# Nanobody design against a strand and helix of 3-hydroxyacyl-ACP dehydratase

The surface covered by the binder comprised a stretch of β-strand, the glutamate-rich end of a helix and the loop that follows it. The target was 3-hydroxyacyl-ACP dehydratase from a Bacteroidota bacterium, and the binder was a 122-residue nanobody.

Target sequence: MKRISNPKINNEKMLIKGFYKIQKIRSHDSRISASIRLNPDHEVYKGHFPGQPVVPGVIQLQIVKEILEESLGQELHMGKVSSAKYLKIITPEKSGKLQITIDYQKTDEDAYKVNAIIGSGETIFTKVKMILK

Starting nanobody: QVQLQESGGGLVQAGGSLRLSCAKSGREIVVRYMGWFRQAPGKEREFVAAIKLLRGETNYADSVKGRFTILRDKGMNTAYLQMNSLEPEDTAVYYCAAAQVGLSSEGEVDFWGQGTQVTVSS

The predicted pose of the binder on its target:
């Protein structure tokens, strides 16, 4: 089957790829610590929101998933989000560098129970509990 | 604290093939890229190939495209460089390299192997 150019099919992955850069990941036991830098010029901000860029909540969840994937060396799928607390908005100009802490536990069903915190310095922006499989 | 151990170097005739291996060990630092650089006598060390461990995306120097293939195992602890259609100008010490952020230049390398000699006779 000849592959015809179809950039729209991969658009979500490309948007997330250009959304941030991982600067460091460390893994000890079942805790991951990562630092990332947001791309303030990402296309998402044209729509979310014009004149006031804000990191969408769904992208924050995707970032947590991608950091865990990098650390475990396996691709995962989003399962149930048990809790997502968006305590403070994240703007790329003001909070361009983020620290992400992930505590995870593998369950009997080949899934991961994940608790994650997204912050910067002493500020906590988001707390997430979810299942990744 | 990451250690890289190369193997598979040696002497081969022009037109031949050789496969290099690099085993990664160590804990706590998440390596995301593995790859190879080489240094020919009297020349600067140059990029050869890199692979992103999670998804297997590859990048090659123009001089080796179509002849060399970089691969990794499923455990993401070993990278391989399959070198086909070898030429005398491929003679060099080949260094395994590992990195967290990216791997397209020497400045991005976080960890180096000791190097393994590849000699291509005419």
């Amino acid at each position: 089957m000849k592959r015809i150019s179809n950039p729209k099919i991969n658009n979500e992955k490309m948007l997330i790829k250009g959304f941030y850069k991982i600067q460091k990941i460390r893994s000890h036991d079942s805790r991951i610590s990562a630092s990332i830098r947001l791309n303030p010029d990402h296309e998402v901000y044209k729509g979310h929101f014009p004149g006031q860029p804000v990191v969408p909540g769904v992208i924050q969840l995707q970032i947590v998933k991608e950091i865990l994937e990098e650390s475990l060396g396996q691709e995962l799928h989003m399962g149930k989000v048990s809790s997502a607390k968006y305590l403070k908005i994240i703007t790329p100009e003001k909070s361009g560098k983020l620290q992400i802490t992930i505590d995870y536990q593998k369950t009997d069903e080949d899934a991961y129970k994940v608790n994650a915190i997204i912050g910067s310095g002493e500020t906590i922006f988001t707390k997430v509990k979810m299942i990744l499989k | 604290q990451v250690q890289l151990q190369e193997s598979g170097g040696g002497l081969v005739q022009a037109g031949g093939s050789l496969r290099l291996s690099c085993a990664k060990s160590g804990r706590e630092i998440v390596v995301r890229y593995m790859g190879w650089f080489r240094q020919a006598p009297g020349k600067e060390r140059e990029f050869v190939a890199a692979i992103k461990l999670l998804r297997g995306e590859t990048n090659y120097a123009d001089s080796v495209k179509g002849r060399f293939t970089i691969l990794r195992d499923k455990g993401m602890n070993t990278a391989y460089l399959q070198m086909n259609s070898l030429e005398p100008e491929d003679t060099a010490v080949y260094y395994c390299a590992a990195a967290q952020v990216g791997l397209s230049s020497e400045g991005e390398v976080d960890f180096w192997g000791q190097g393994t000699q590849v000699t291509v006779s005419s």

Numbering runs sequentially along each chain and follows no antibody scheme. On the target, the strand segment ran from Lys21 to His28, the helix supplied Glu66, Glu69, Glu70 and Ser71, and the loop added Gly73, Gln74 and Glu75.

All structures and binding effects were computed rather than measured. Each nanobody mutant was built from and compared with the reference, meaning the best design up to that point.

## CDR2 at the helix end and CDR1 along the strand

Once Glu28→Asp and Leu54→Phe were made, the binder was predicted to grip the target more tightly than the starting design did. In CDR1, Asp28 kept the backbone hydrogen bond with target Ser27 and the hydrogen bond to target His28. In CDR2, Phe54 lay against target Glu69, Glu70, Gly73 and Gln74, as leucine had, and also reached Glu75, which lost its salt bridge to binder Arg55. The ring may have covered the helix end better, although neither substitution was tested alone. Both were carried into the new reference.

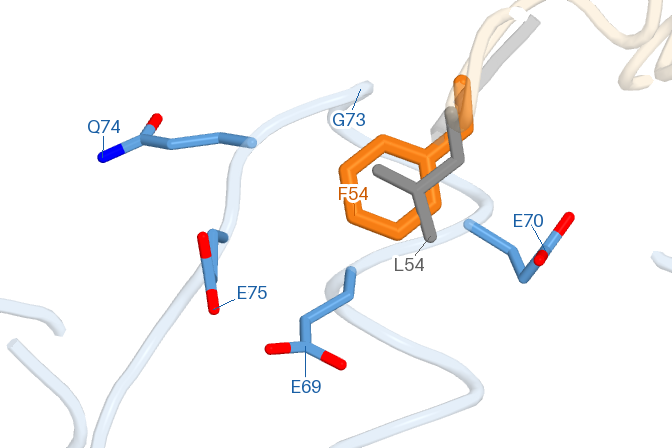
Leu54→Phe, with the old side chain in gray, the new one in orange and target Glu69, Glu70, Gly73, Gln74 and Glu75 in blue. Only one of the repeated predictions is pictured each time, with dashes for its possible hydrogen bonds; the text follows the consensus of the predictions, so the two can differ.

The computed change in binding for Val30→Thr was a large decrease. Valine had rested against target Ile25 while their backbones shared a hydrogen bond, and the mutant could not be placed reliably on the target. Threonine is close to valine in shape, so the likely cost was a hydroxyl in a hydrophobic contact.

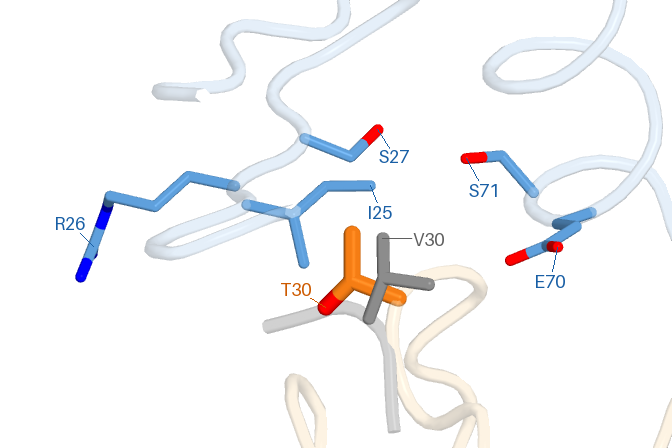
Val30→Thr beside target Ile25, Arg26, Ser27, Glu70 and Ser71.

Predicted affinity for Phe54→Trp was compromised. Tryptophan touched the same target residues as phenylalanine and added a hydrogen bond to the backbone of target Gly73, but binder Arg32 lost its contact with target Ile22. The larger ring may have shifted the binder enough to outweigh the new bond.

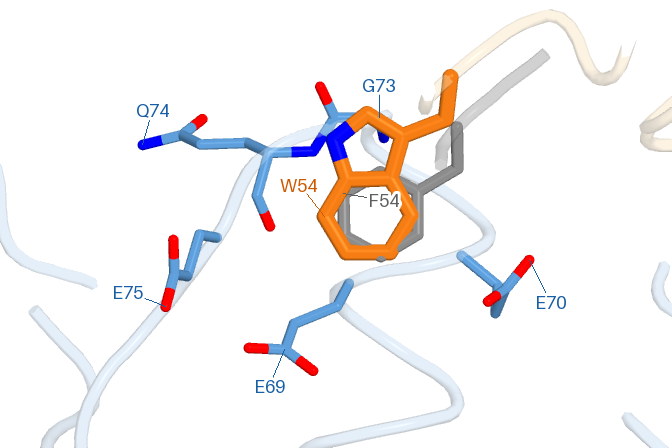
Phe54→Trp beside target Glu69, Glu70 and Gly73 to Glu75.

With Arg32→His in place, the binder was expected to hold the target far more loosely than the reference did. Arginine had linked the target's strand and helix, touching Ile22 and forming a salt bridge with Glu70. The mutant gave no dependable complex, perhaps because the shorter, mostly neutral histidine could not replace those contacts in this design.

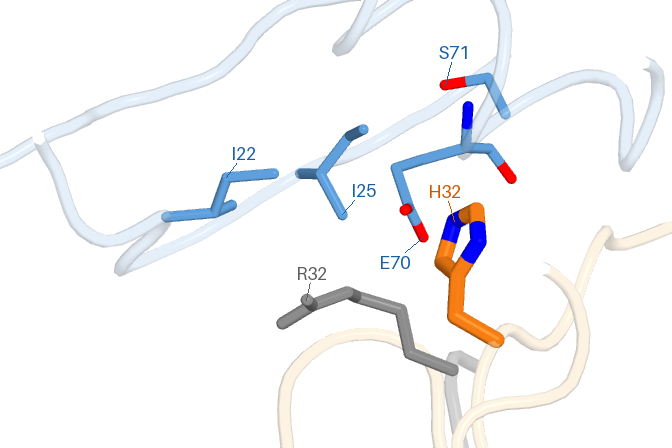
Arg32→His among target Ile22, Ile25, Glu70 and Ser71.

For Phe54→Gln, modelled binding fell sharply. The ring had spread across the target's helix end and loop, whereas the mutant's position was uncertain. A flexible, polar side chain was probably a poor replacement for that flat surface, even beside largely polar target residues.

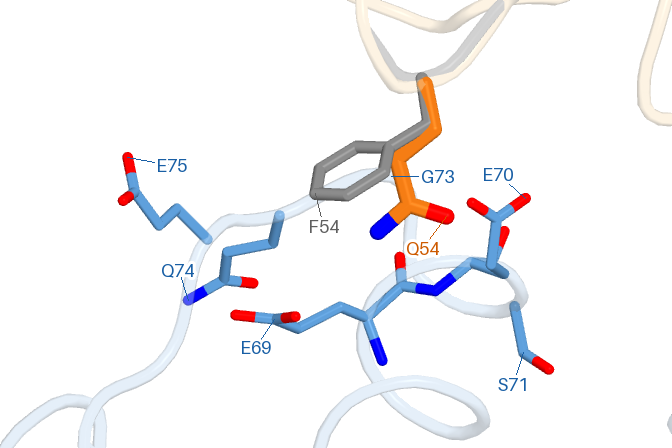
Phe54→Gln, overlaid on the reference pose, near target Glu69 to Ser71 and Gly73 to Glu75.

## Charged and polar contacts on the helix and strand

Predicted affinity for Lys52→Arg with Arg55→Tyr was improved. Arg52 preserved the salt bridge to target Glu70. Arg55 had only grazed target Glu69 and Glu70, while Tyr55 settled against target Leu15 and Glu70, and binder Phe54 gained contact with target Lys13. Across the interface, binder Asp28 and Val30 lost their hydrogen bonds to the strand. Better packing around the helix may have outweighed that loss, but the share of each substitution was unresolved. This mutant became the reference.

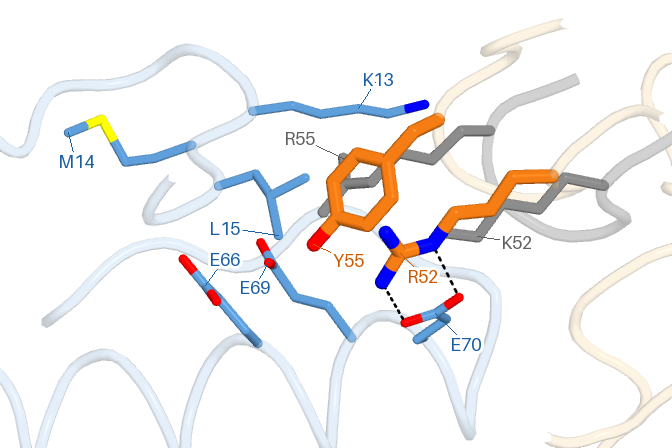
Lys52→Arg and Arg55→Tyr with target Lys13 to Leu15, Glu66, Glu69 and Glu70.

After Asp28→Thr, the binder was predicted to grip about as tightly as the reference, which was retained. Both side chains merely brushed target Ser27, so there was apparently little to gain or lose there in this pose.

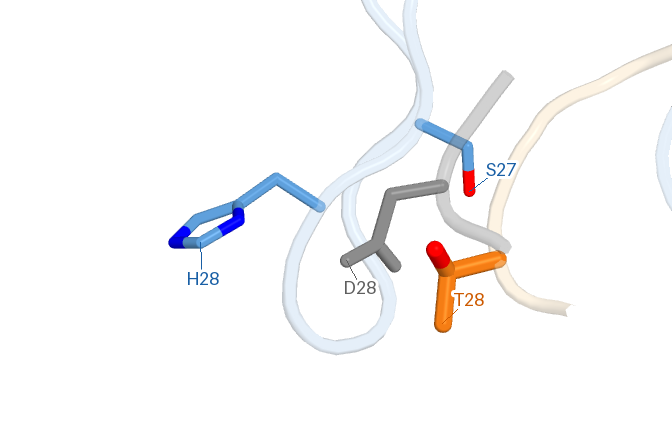
Asp28→Thr next to target Ser27 and His28.

Computed binding for Val30→Leu with Arg32→His showed essentially no change. Leu30 kept valine's contacts with target Ile25 and Ser71 and added Arg26. His32 still touched target Ile25 and Glu70, but gave up the salt bridge and the Ile22 contact. Binder Tyr55 gained hydrogen bonds to target Glu69 and the Glu66 backbone, while binder Met76 left target Gly73 and binder Gln100 lost its hydrogen bond to the target Ile25 backbone. Histidine was thus tolerated here, possibly through compensation from Leu30 or the revised CDR2. Neither substitution was kept.

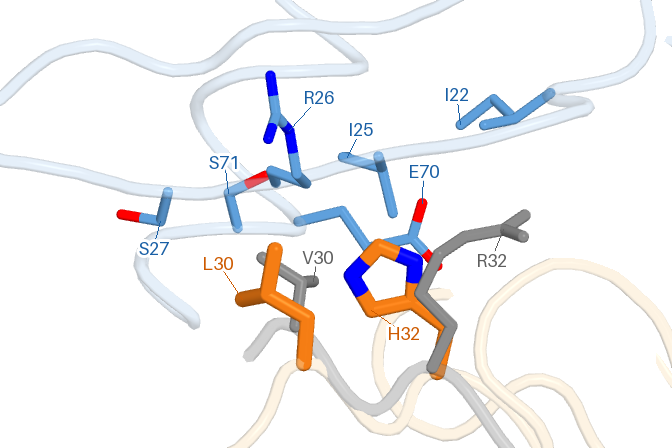
Val30→Leu and Arg32→His with target Ile22, Ile25 to Ser27, Glu70 and Ser71.

Modelled affinity for Phe54→Trp with Tyr55→Val was severely compromised. The original rings had together covered the target's Lys13, Leu15, helix end and loop, and no reliable arrangement emerged for the mutant. Tryptophan had already been unfavorable alone, and shrinking its neighbor may have removed further support.

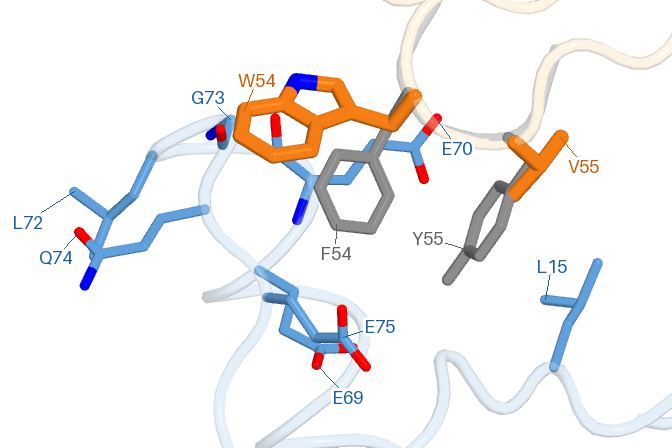
Phe54→Trp and Tyr55→Val, overlaid on the reference pose, near target Leu15, Glu69, Glu70 and Leu72 to Glu75.

Once Asp28→Arg and Phe54→Ser were made, the expected grip was far looser than that of the reference. The mutant had no well-defined placement. Asp28 had made little contact and Phe54 a great deal, so loss of the ring was the likelier cause, although the arginine could also have contributed.

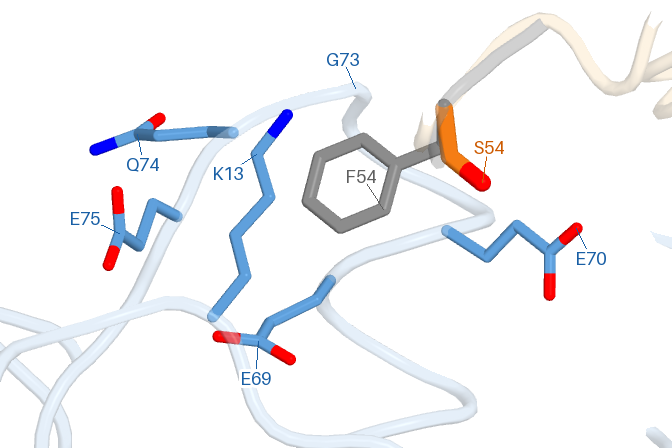
Phe54→Ser, overlaid on the reference pose, near target Lys13, Glu69, Glu70 and Gly73 to Glu75.

## CDR3 on the strand, with its neighboring loops

For Asp28→Glu with Val101→Lys, predicted binding stayed about level. Glu28 restored the hydrogen bonds to target Ser27 and His28, and binder Val30 again paired with the backbone of target Ile25. In CDR3, Lys101 leaned on target Gln23 as valine had. Recovering the strand bonds brought no net benefit, and the reference stood.

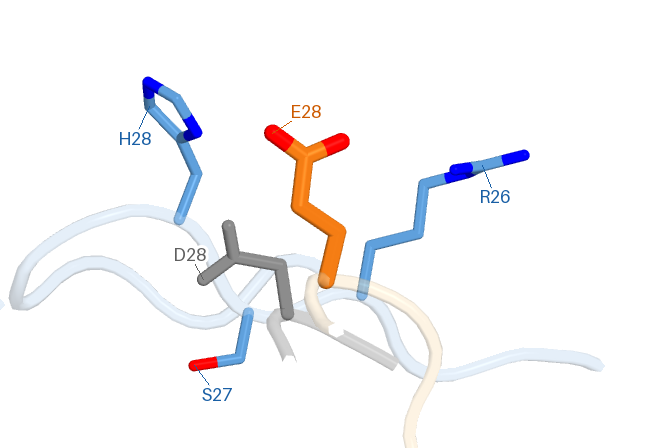
Asp28→Glu alongside target Arg26, Ser27 and His28.

Computed affinity for Tyr55→Met with Gln100→Trp was greatly reduced. Tyr55 had lain against target Leu15 and Glu70, and Gln100 had formed a hydrogen bond to the backbone of target Ile25. Without a trustworthy mutant complex, loss of the tyrosine ring and crowding by tryptophan both remained plausible causes.

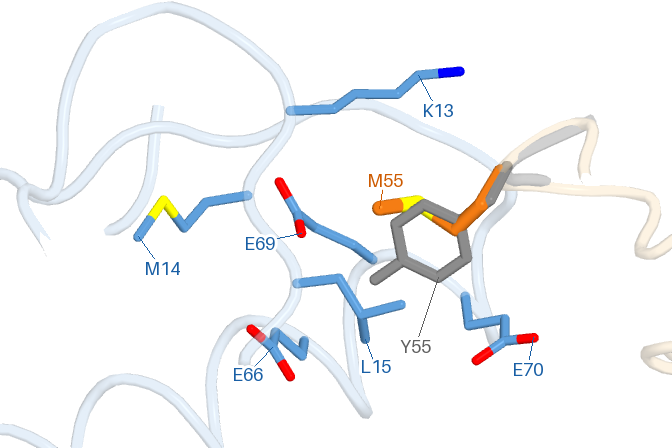
Tyr55→Met, overlaid on the reference pose, near target Lys13 to Leu15, Glu66, Glu69 and Glu70.

With Arg52→Pro and Phe54→Tyr, the binder was predicted to hold on far more loosely than the reference. Its position on the target was unresolved. Proline could not form arginine's salt bridge with target Glu70 and may have distorted CDR2, while tyrosine added a hydroxyl to a closely packed ring. These effects could not be separated.

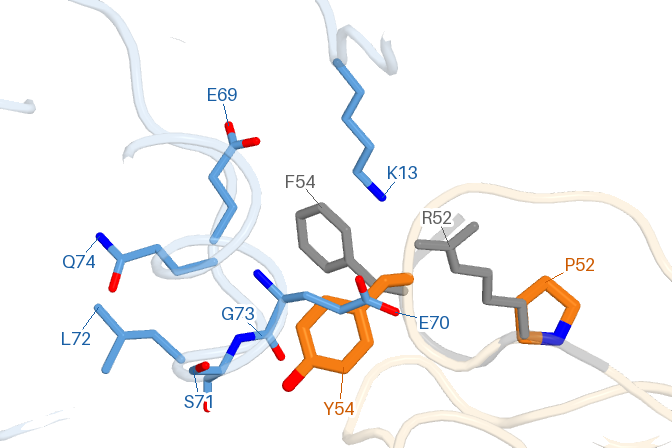
Arg52→Pro and Phe54→Tyr, overlaid on the reference pose, near target Lys13 and Glu69 to Gln74.

The computed change in binding for Val101→Ala was a large increase. Alanine kept the contact with target Gln23. Binder Asp28 regained its hydrogen bonds to target Ser27 and His28 and formed a salt bridge with Arg26, and binder Val30 recovered its backbone bond to target Ile25. In exchange, binder Phe54 left target Lys13, binder Tyr55 left target Leu15, and binder Gln100 lost its bond to target Ile25. The smaller side chain may have let the binder sit more comfortably along the strand. The same hydrogen bonds had returned without benefit in the Lys101 mutant, however, so they did not explain the gain by themselves. This mutant became the reference.

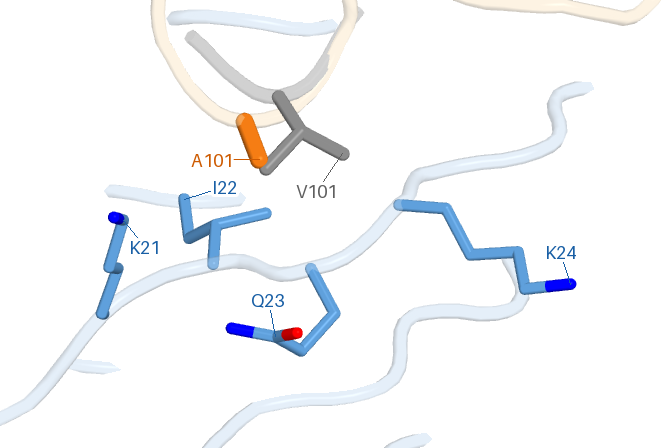
Val101→Ala facing target Lys21 to Lys24.

Predicted affinity for Asp28→Arg with Arg32→Gly was heavily compromised. Both original residues had formed salt bridges, Asp28 with target Arg26 and Arg32 with target Glu70, and the mutant could not be positioned with confidence. Arg28 may have been repelled by target Arg26, while glycine offered no side chain to rest against target Ile22 and Ile25.

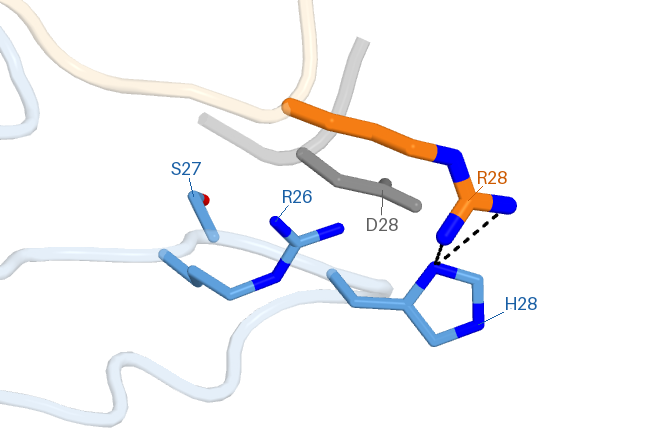
Asp28→Arg alongside target Arg26, Ser27 and His28.

After Asp28→Glu and Glu106→Val, the modelled grip was about as tight as that of the reference. Glu28 reproduced the contacts of aspartate, including the salt bridge with target Arg26, and binder position 106 made no consistent contact before or after. Binder Arg32 gained a hydrogen bond to the backbone of target Ile22. The pair was not carried forward.

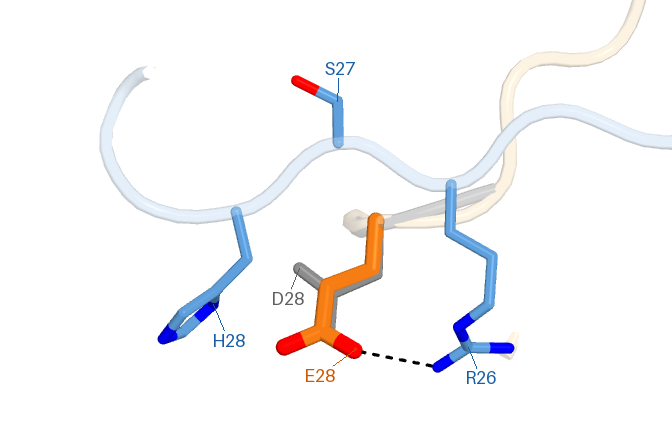
Asp28→Glu near target Arg26, Ser27 and His28.

## The interface as a whole

The best design combined Glu28→Asp, Lys52→Arg, Leu54→Phe, Arg55→Tyr and Val101→Ala. It was predicted to bind far better than the starting nanobody, and its interface was modelled with confidence.

Final nanobody: QVQLQESGGGLVQAGGSLRLSCAKSGRDIVVRYMGWFRQAPGKEREFVAAIRLFYGETNYADSVKGRFTILRDKGMNTAYLQMNSLEPEDTAVYYCAAAQAGLSSEGEVDFWGQGTQVTVSS

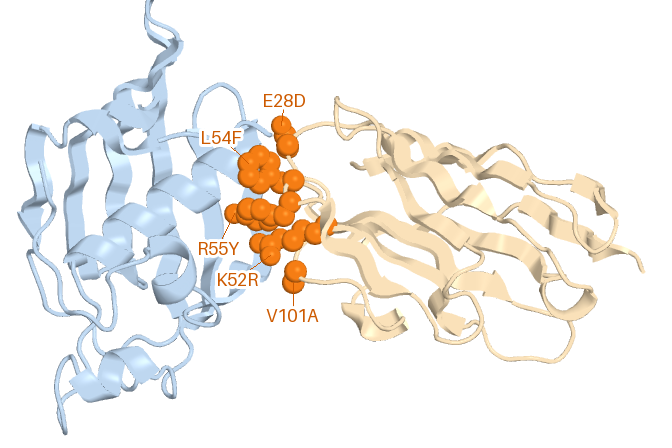
The whole final complex, with the target in pale blue, the binder in pale orange and side chains that differ from the start as orange spheres.

Along the target's strand, the predictions favored backbone pairing with CDR1 and a hydrophobic side chain at binder position 30, against target Ile25. Aspartate or glutamate suited binder position 28, near target Arg26, and a small alanine was preferred at binder position 101, against target Gln23.

At the helix, they favored binder Arg32 and Arg52 both pairing with target Glu70, with binder Tyr55 alongside, although Arg52 and Tyr55 were only introduced together. Phenylalanine at binder position 54 was the preferred cover for the helix end and loop.

The predictions argued against polar replacements such as threonine at binder position 30 or glutamine at 54, and against the extra bulk of tryptophan at 54. Histidine at 32 was tolerated only with other changes present. Arginine at 28, glycine at 32, proline at 52, serine or tyrosine at 54, valine or methionine at 55 and tryptophan at 100 appeared only in double mutants with much weaker predicted binding, which made them suspect without establishing their individual cost.